# A helical minibinder against VAC14

## The starting design and how it sits

The target is the VAC14 component of the PIKfyve complex (Bilateria), a scaffold protein that helps control the lipid PI(3,5)P2. The chain shown may be one domain of it. The binder is an 88-residue helical minibinder.

Target sequence: MNAERDLLPLAPGVVRALNDKLYEKRKVAALEIEKLVREFVAQNNTSQIKHVIQILSQEFALSLHPHSRKGGLIGLAACSIALGKDSGLYLKELIEPVLTCFNDADSRLRYYACEALYNIVKVARGSVLPHFDVLFDGLRCILLSLLSGIRK

Starting binder sequence: MSKKEKQKEALKEASEAFLDIIASLVKLVMKVFNSDDGDDPGVDPEEIVEFWEDYFKEFADHLKKLLKNNELTPEEKKLLKSMLKYLE

Co-folded model of the target and the binder:
Amino acid sequence: MNAERDLLPLAPGVVRALNDKLYEKRKVAALEIEKLVREFVAQNNTSQIKHVIQILSQEFALSLHPHSRKGGLIGLAACSIALGKDSGLYLKELIEPVLTCFNDADSRLRYYACEALYNIVKVARGSVLPHFDVLFDGLRCILLSLLSGIRK
Amino acid sequence: MSKKEKQKEALKEASEAFLDIIASLVKLVMKVFNSDDGDDPGVDPEEIVEFWEDYFKEFADHLKKLLKNNELTPEEKKLLKSMLKYLE
């Protein structure tokens, strides 16, 4: 296990806040990520945009640690918001980790995944159509999870 | 309206209809899981199944209309038909 990981361009303070157990701290980190991605959009820095999304996916949303997963979800939504009209260019990378979290055993994690998907889909608009199959299957999954919880 | 503009309008309508379905389902799930008071969400399993069936049945009907009433490229037709296959 590495003692510390360099997750640039995410600042160490942002990384710590994104891993926080408190939603308010993770939200502050998400706003910093939104600001950062907006800067990359203005610079046409597509490589750094892809890199931020990859970090939020691999090191956070798909992490074994629940607080990291929550941080990744809100972070990916922040990327989508900052990308605006350009979010369609990264849509696969934004939704795949979110849809994976739909299978989480923790209902609070599934809630945060739904919140992230809502934000991403709302920003992407018509760009979602080519992703119909994965979105349909993801929605089916979450509805079956909901039915299982109700029938307890 | 040009032929190309009619094609874009049809795909836009399909996209917006699908977006509305996604948003509605996500909001339903968020409402259920956002309850902190421990109460039963008050959602009947049959209502959830009916919601799913009603929404996607209407979406499938919409896709069928688009396939009949619009000039689409072979790729666009393939996309809409593959979506219909998923909806059965």

Everything below, structures and outcomes alike, is computed from predicted models of the interface; nothing has been measured.

Three binder helices face the target. Helix 2 supplies the longest stretch, from Ser15 to Asn34. Its Phe18, Leu19 and Ile22 lie near the target's Val121, Val128, Phe132 and Leu139, while Val26, Met30 and Phe33 cover the target's Tyr111, Cys114 and Tyr118. Helix 3 brings Ile48, Trp52, Phe56 and Phe59 to a patch that includes target Phe132, Phe136, Leu143 and Leu147. Helix 4 adds Met83, Tyr86 and Leu87 around target Phe132 and Phe136. Most of this surface is greasy, with charge at the edges: binder Glu16 pairs with target Arg125, and target Asp133 and Asp137 sit close to binder Tyr86.

Each mutant below is compared with the parent sequence, meaning the best design so far.

## M30W

The predicted binding change for M30W is a decrease, so Met30 stays. In the parent sequence this helix 2 residue rests against target Tyr111, Cys114 and Glu115. The mutant's modelled pose is too uncertain to say what Trp30 touches. One possible reason is size: the bulky indole may not fit where a flexible methionine does.

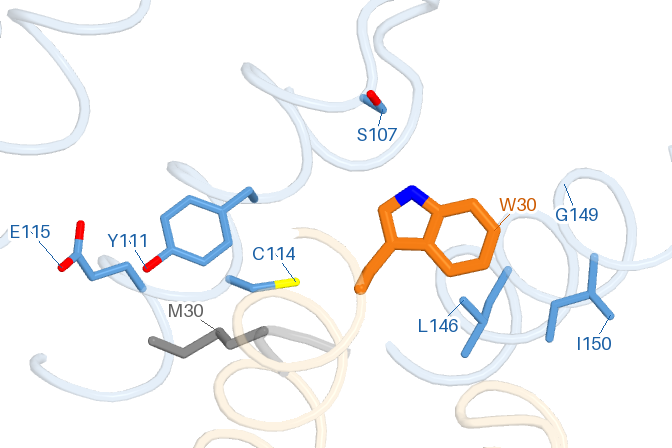
Close-up of M30W laid onto the earlier design's pose, with the old side chain in gray, the new one in orange and target residues including Tyr111, Cys114 and Glu115 in blue. Throughout, dashed lines are the polar contacts of just the one model drawn; the text goes by what most predictions agree on, which may be fewer bonds.

## I48R

The I48R mutant will presumably show far weaker predicted binding than the parent sequence, and the change is dropped. Ile48, on helix 3, sits against target Leu147 in a greasy neighbourhood. No reliable contacts can be read for Arg48. The likely problem is charge: arginine carries a positive group that is costly to bury among aliphatic side chains.

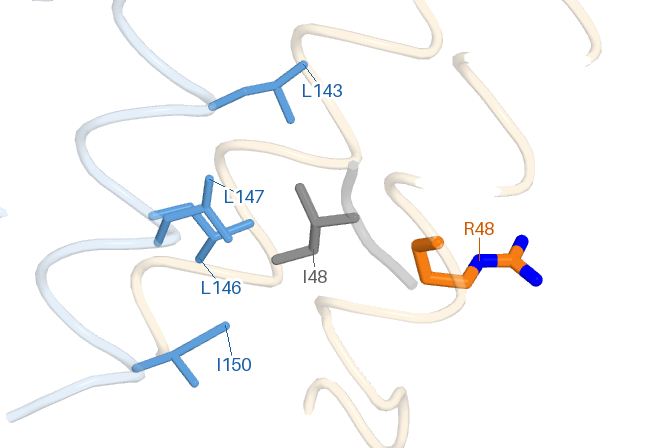
Close-up of I48R laid onto the earlier design's pose, with target Leu143, Leu146, Leu147 and Ile150.

## F33L + W52H

Binding to the target under F33L + W52H is impaired, according to the prediction, and neither change is kept. Phe33 on helix 2 touches target Ser107, Tyr111 and Leu146; Trp52 on helix 3 covers target Phe136, Leu139, Arg140 and Leu143. The new contacts are not resolved with any confidence. Both changes shrink a large aromatic side chain, and histidine is also more polar, which may cost greasy contact. The pair doesn't show which change matters more.

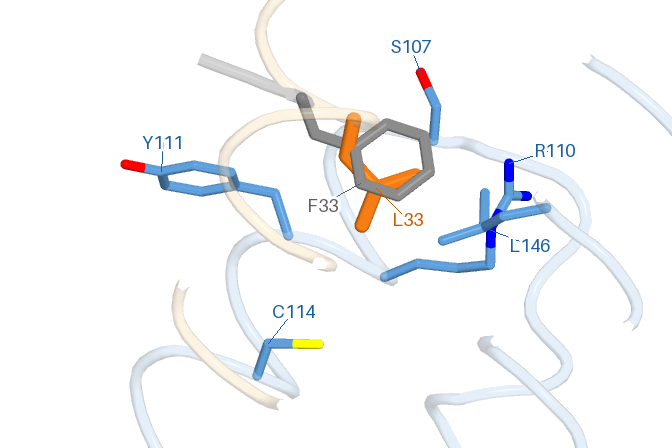
Close-up of the F33L change, with target Ser107, Arg110, Tyr111, Cys114 and Leu146.

## P45W

Against the target, the P45W mutant is predicted to perform worse than the parent sequence, so Pro45 remains. This residue lies near the start of helix 3 and touches target Ile150, near the end of the target chain. Where Trp45 would settle is unclear from the model. Tryptophan is much larger than proline, and the edge of the interface may lack room for it.

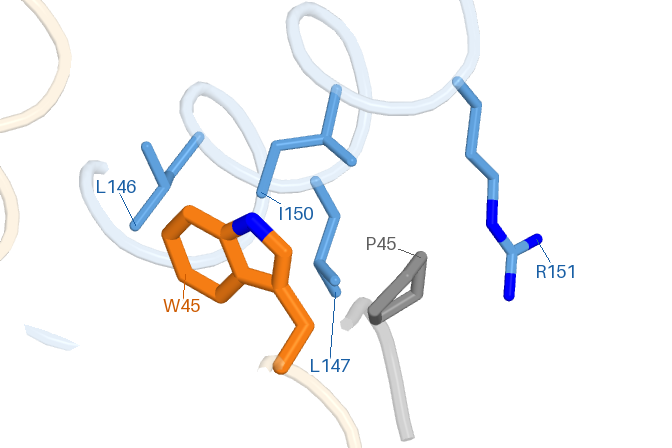
Close-up of P45W laid onto the earlier design's pose, with target Leu146, Leu147, Ile150 and Arg151.

## M30V + W52L

The M30V + W52L mutant binds the target worse, probably, by prediction, and the parent sequence carries on unchanged. Met30 touches target Tyr111, Cys114 and Glu115, and Trp52 spans target Phe136, Leu139, Arg140 and Leu143. Once more the pose is too doubtful to list replacement contacts. Both new side chains are smaller, so lost surface is a plausible cause, but the two effects can't be separated here.

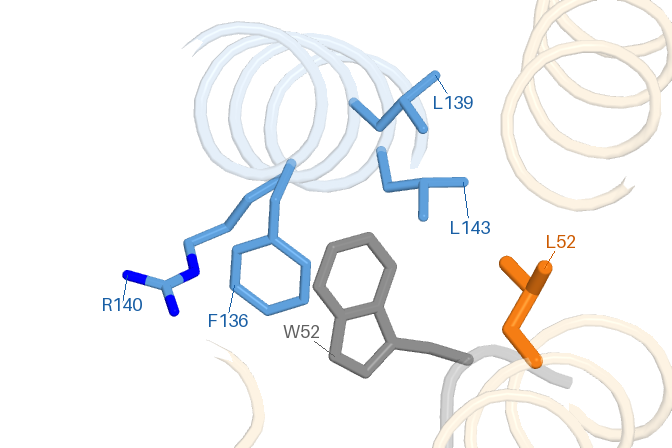
Close-up of the W52L change laid onto the earlier design's pose, with target Phe136, Leu139, Arg140 and Leu143.

## V26L

If you make V26L in this binder, predicted binding to the target goes up, and by a wide margin. Leu26 joins the parent sequence. Val26 sits mid-helix 2 against target Cys114 and Tyr118. Leu26 keeps both and adds target Leu117 and Leu139, while neighbouring Leu25 gives up its own contact with Leu139. The longer aliphatic side chain probably fills greasy space that valine leaves open.

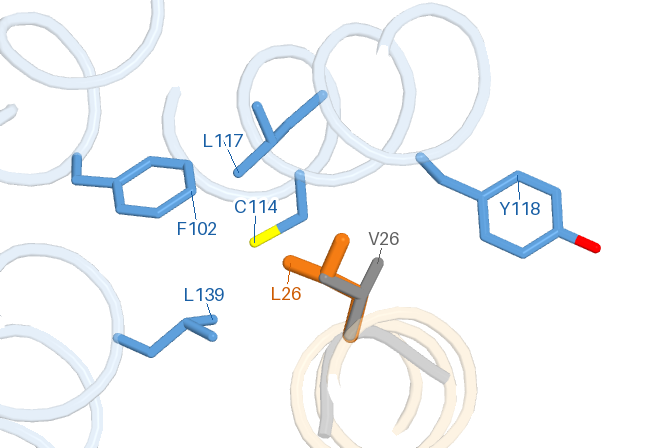
Close-up of V26L, with target Phe102, Cys114, Leu117, Tyr118 and Leu139.

## D37E

The predicted binding change for D37E is essentially none, and Asp37 is retained. The residue lies in the loop between helices 2 and 3, and neither the aspartate nor the glutamate holds a steady contact with the target. The negative charge is also the same, so there is little here for the target to notice.

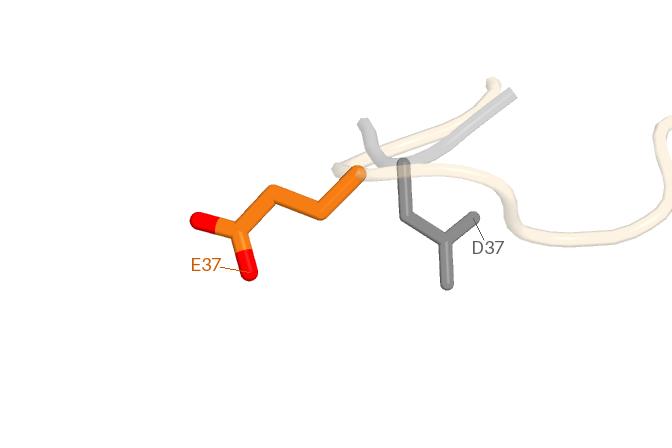
Close-up of D37E, where no target residue is close enough to be drawn.

## F33A + F56L

The F33A + F56L mutant will presumably show far weaker predicted binding than the parent sequence, and both phenylalanines stay. With Leu26 in place, Phe33 reaches target Arg110, Tyr111, Cys114, Ile142 and Leu146. Ala33 keeps only a faint touch on Tyr111. Leu56, on helix 3, still meets target Phe136 as Phe56 did, though nearby Phe59 loses target Phe132. The clearest loss of contact is at position 33, where alanine is much smaller, but the pair leaves the share of each change open.

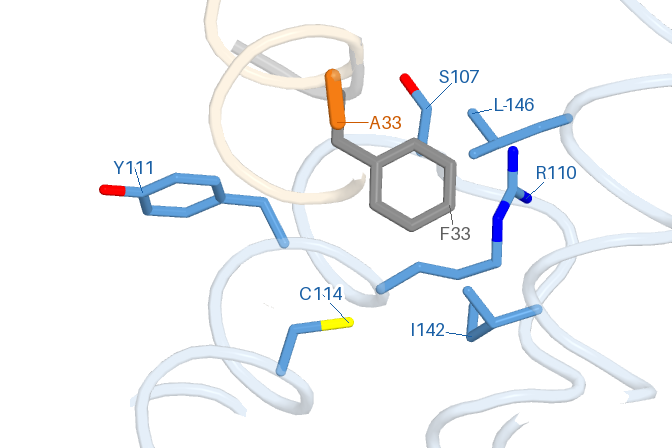
Close-up of the F33A change, with target Ser107, Arg110, Tyr111, Cys114, Ile142 and Leu146.

## W52F

Binding to the target under W52F is improved, by prediction, and Phe52 enters the parent sequence. Trp52 and Phe52 touch the same target residues: Phe136, Leu139, Arg140 and Leu143. Around them, binder Phe56 gains target Phe132 and Leu139, and Leu19 gains Val128, while Ile22 loses Leu139. Phenylalanine is smaller but still aromatic, which may let the neighbours settle closer. The direct contacts alone don't explain the gain.

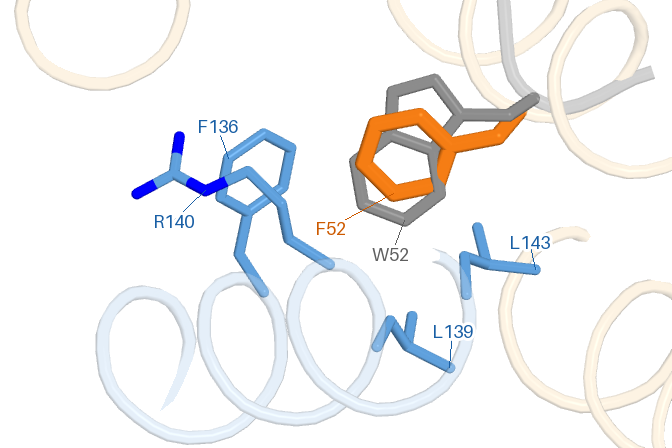
Close-up of W52F, with target Phe136, Leu139, Arg140 and Leu143.

## F18L + M30V

Against the target, the F18L + M30V mutant is predicted to perform far worse than the parent sequence, and neither change is kept. Phe18, early in helix 2, touches target Val128, Leu129, Phe132 and Leu135; Leu18 holds only Val128 and Phe132. Val30 keeps Tyr111 but loses Cys114 and Glu115. Elsewhere Leu26 lets go of target Leu139, although Ile22 picks it up. Both side chains get smaller and both lose contacts, so the blame can't be divided from this mutant.

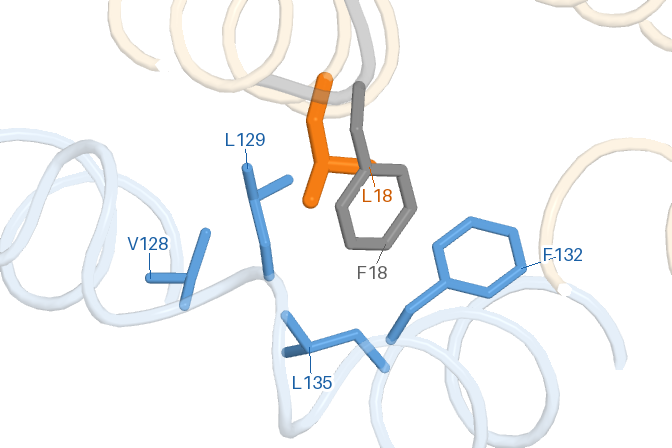
Close-up of the F18L change, with target Val128, Leu129, Phe132 and Leu135.

## F18M

The F18M mutant binds the target far worse, probably, by prediction, and Phe18 stays. Here position 18 changes alone. Met18 keeps target Phe132 but loses Val128, Leu129 and Leu135. Binder Asp20 gains a salt bridge with target Arg125, and the backbone of binder Phe33 gains a hydrogen bond to Ser107, yet neither appears to compensate. The likeliest reason is that methionine lacks the broad aromatic face that phenylalanine offers this greasy patch.

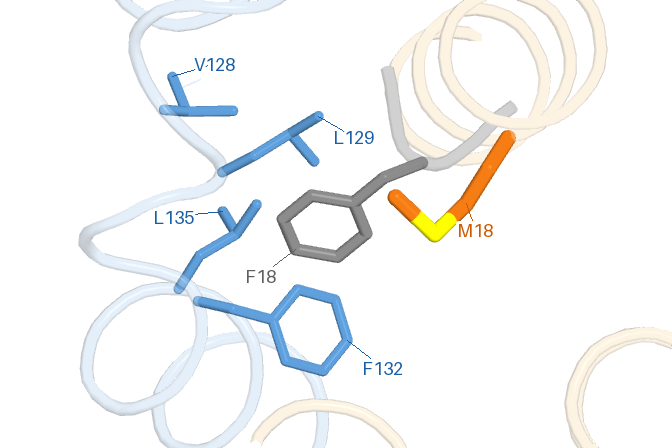
Close-up of F18M, with target Val128, Leu129, Phe132 and Leu135.

## D37E, with Leu26 and Phe52 in place

If you make D37E in this binder, predicted binding to the target stays put, and the parent sequence keeps Asp37. This is the same loop change as before, now tested alongside Leu26 and Phe52. Neither side chain has a steady target contact, and the charge is again unchanged, which fits the flat outcome.

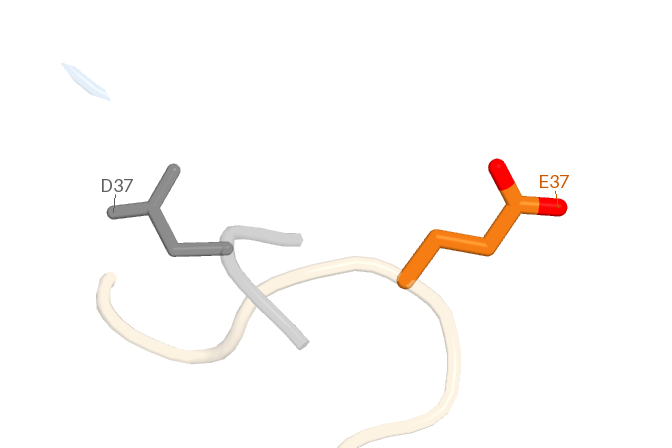
Close-up of D37E with the old binder laid onto the new pose, where no target residue is close enough to be drawn.

## L87R

The predicted binding change for L87R is a large decrease, so Leu87 is kept. Near the end of helix 4, Leu87 rests on target Phe132 and Phe136. Arg87 has no steady target contact at all. Some helix 3 contacts go too, including Phe52 with target Arg140 and Phe56 with target Leu139. A charged side chain probably prefers water to a pair of phenylalanine rings.

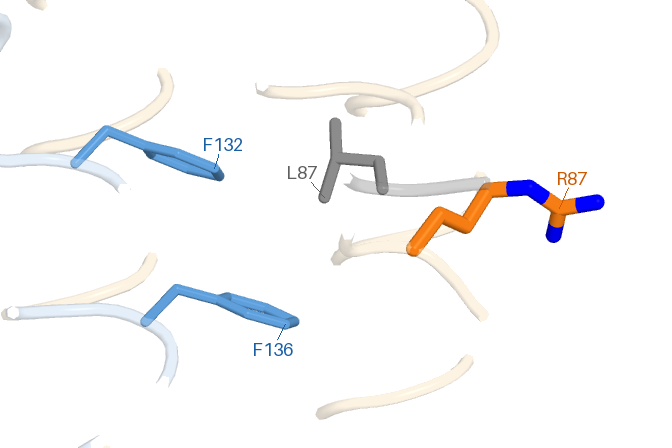
Close-up of L87R, with target Phe132 and Phe136.

## E16V

The E16V mutant will presumably show predicted binding on par with the parent sequence, and Glu16 is left in place. In the starting design this helix 2 residue forms a salt bridge with target Arg125, but in the current parent it makes only a slight contact there. Val16 has no steady contact. With so little interaction left to lose, swapping the charge for a small greasy side chain seems to cost little.

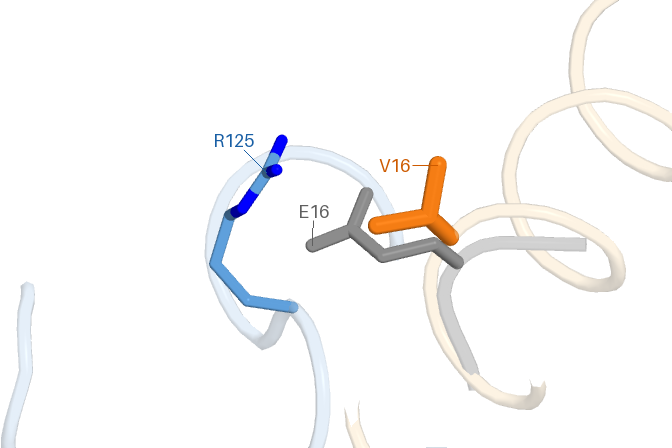
Close-up of E16V, with target Arg125.

## F59L

Binding to the target under F59L is impaired, according to the prediction, and Phe59 stays. This helix 3 residue sits against target Phe132, a ring that side chains from all three binder helices share. Leu59 only grazes it. Leucine is greasy too, so the likely loss is the larger, aromatic surface of phenylalanine.

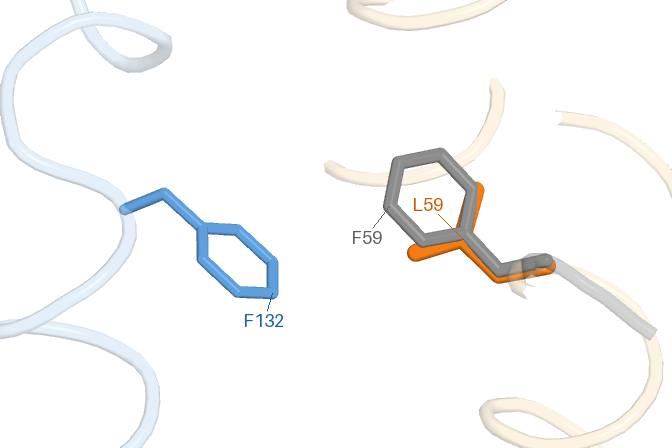
Close-up of F59L, with target Phe132.

## L19V + Y86K

Against the target, the L19V + Y86K mutant is predicted to perform better than the parent sequence, and both changes are carried forward. On helix 2, Val19 keeps the contacts of Leu19 with target Val121, Arg125 and Val128. On helix 4, Tyr86 touches target Phe132, Asp133 and Phe136 and hydrogen-bonds to Asp137. Lys86 keeps the first three and replaces the hydrogen bond with a salt bridge to Asp137, though its positive charge also lies close to target Arg140. Opposite charges at Asp137 may help, but the changes come together, so neither can claim the gain.

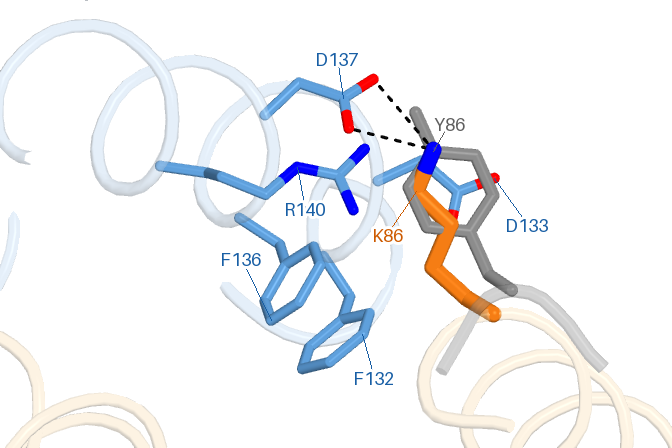
Close-up of the Y86K change, with target Phe132, Asp133, Phe136, Asp137 and Arg140.

## V49A

The V49A mutant binds the target about equally, probably, by prediction, and Val49 remains. On helix 3, both Val49 and the smaller Ala49 touch target Leu143 and Leu147. Phe56 loses its contact with target Phe132, without a visible penalty in the prediction. Keeping the direct contacts may be enough at this position.

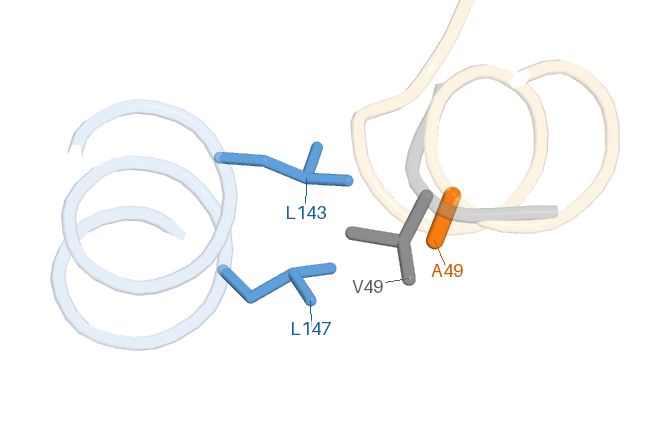
Close-up of V49A, with target Leu143 and Leu147.

## The final design

The best design overall is the parent sequence after L19V + Y86K. It carries V26L, W52F, L19V and Y86K, and is predicted to bind far better than the starting design.

Final binder sequence: MSKKEKQKEALKEASEAFVDIIASLLKLVMKVFNSDDGDDPGVDPEEIVEFFEDYFKEFADHLKKLLKNNELTPEEKKLLKSMLKKLE

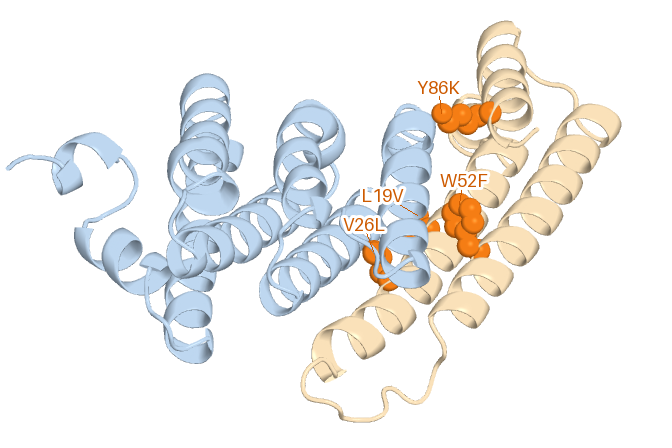
The whole final complex, with the target in pale blue, the binder in pale orange and the side chains that differ from the start shown as orange spheres.

## What this target wants from a binder

The predictions favor a mostly greasy face built from three helices, with charge only where the target offers a partner.

On helix 2, position 18 favors phenylalanine, set among target Val128, Leu129, Phe132 and Leu135. Methionine alone is predicted to be much worse there, and leucine appears only in a losing pair. Position 26 favors leucine over valine, filling the space between target Cys114, Leu117, Tyr118 and Leu139. Methionine suits position 30 better than tryptophan; valine there also loses, but only in company. Phenylalanine looks best kept at position 33, with the same caution, since its smaller replacements were never tried alone.

On helix 3, position 52 favors phenylalanine over tryptophan, while leucine and histidine appear only in losing pairs. Phenylalanine is also favored at 59, against target Phe132. Position 48 favors greasy isoleucine over charged arginine, and position 45 proline over bulky tryptophan.

On helix 4, position 87 favors greasy leucine over arginine against target Phe132 and Phe136. Lysine at 86 can pair with target Asp137, and it belongs to a winning pair with Val19, though the credit remains shared.

The main things to avoid are arginine in the greasy core and the loss of large aromatic side chains around target Phe132. Positions 16, 37 and 49 tolerate the modest changes tried, so they look like poor places to seek stronger predicted binding with similar swaps.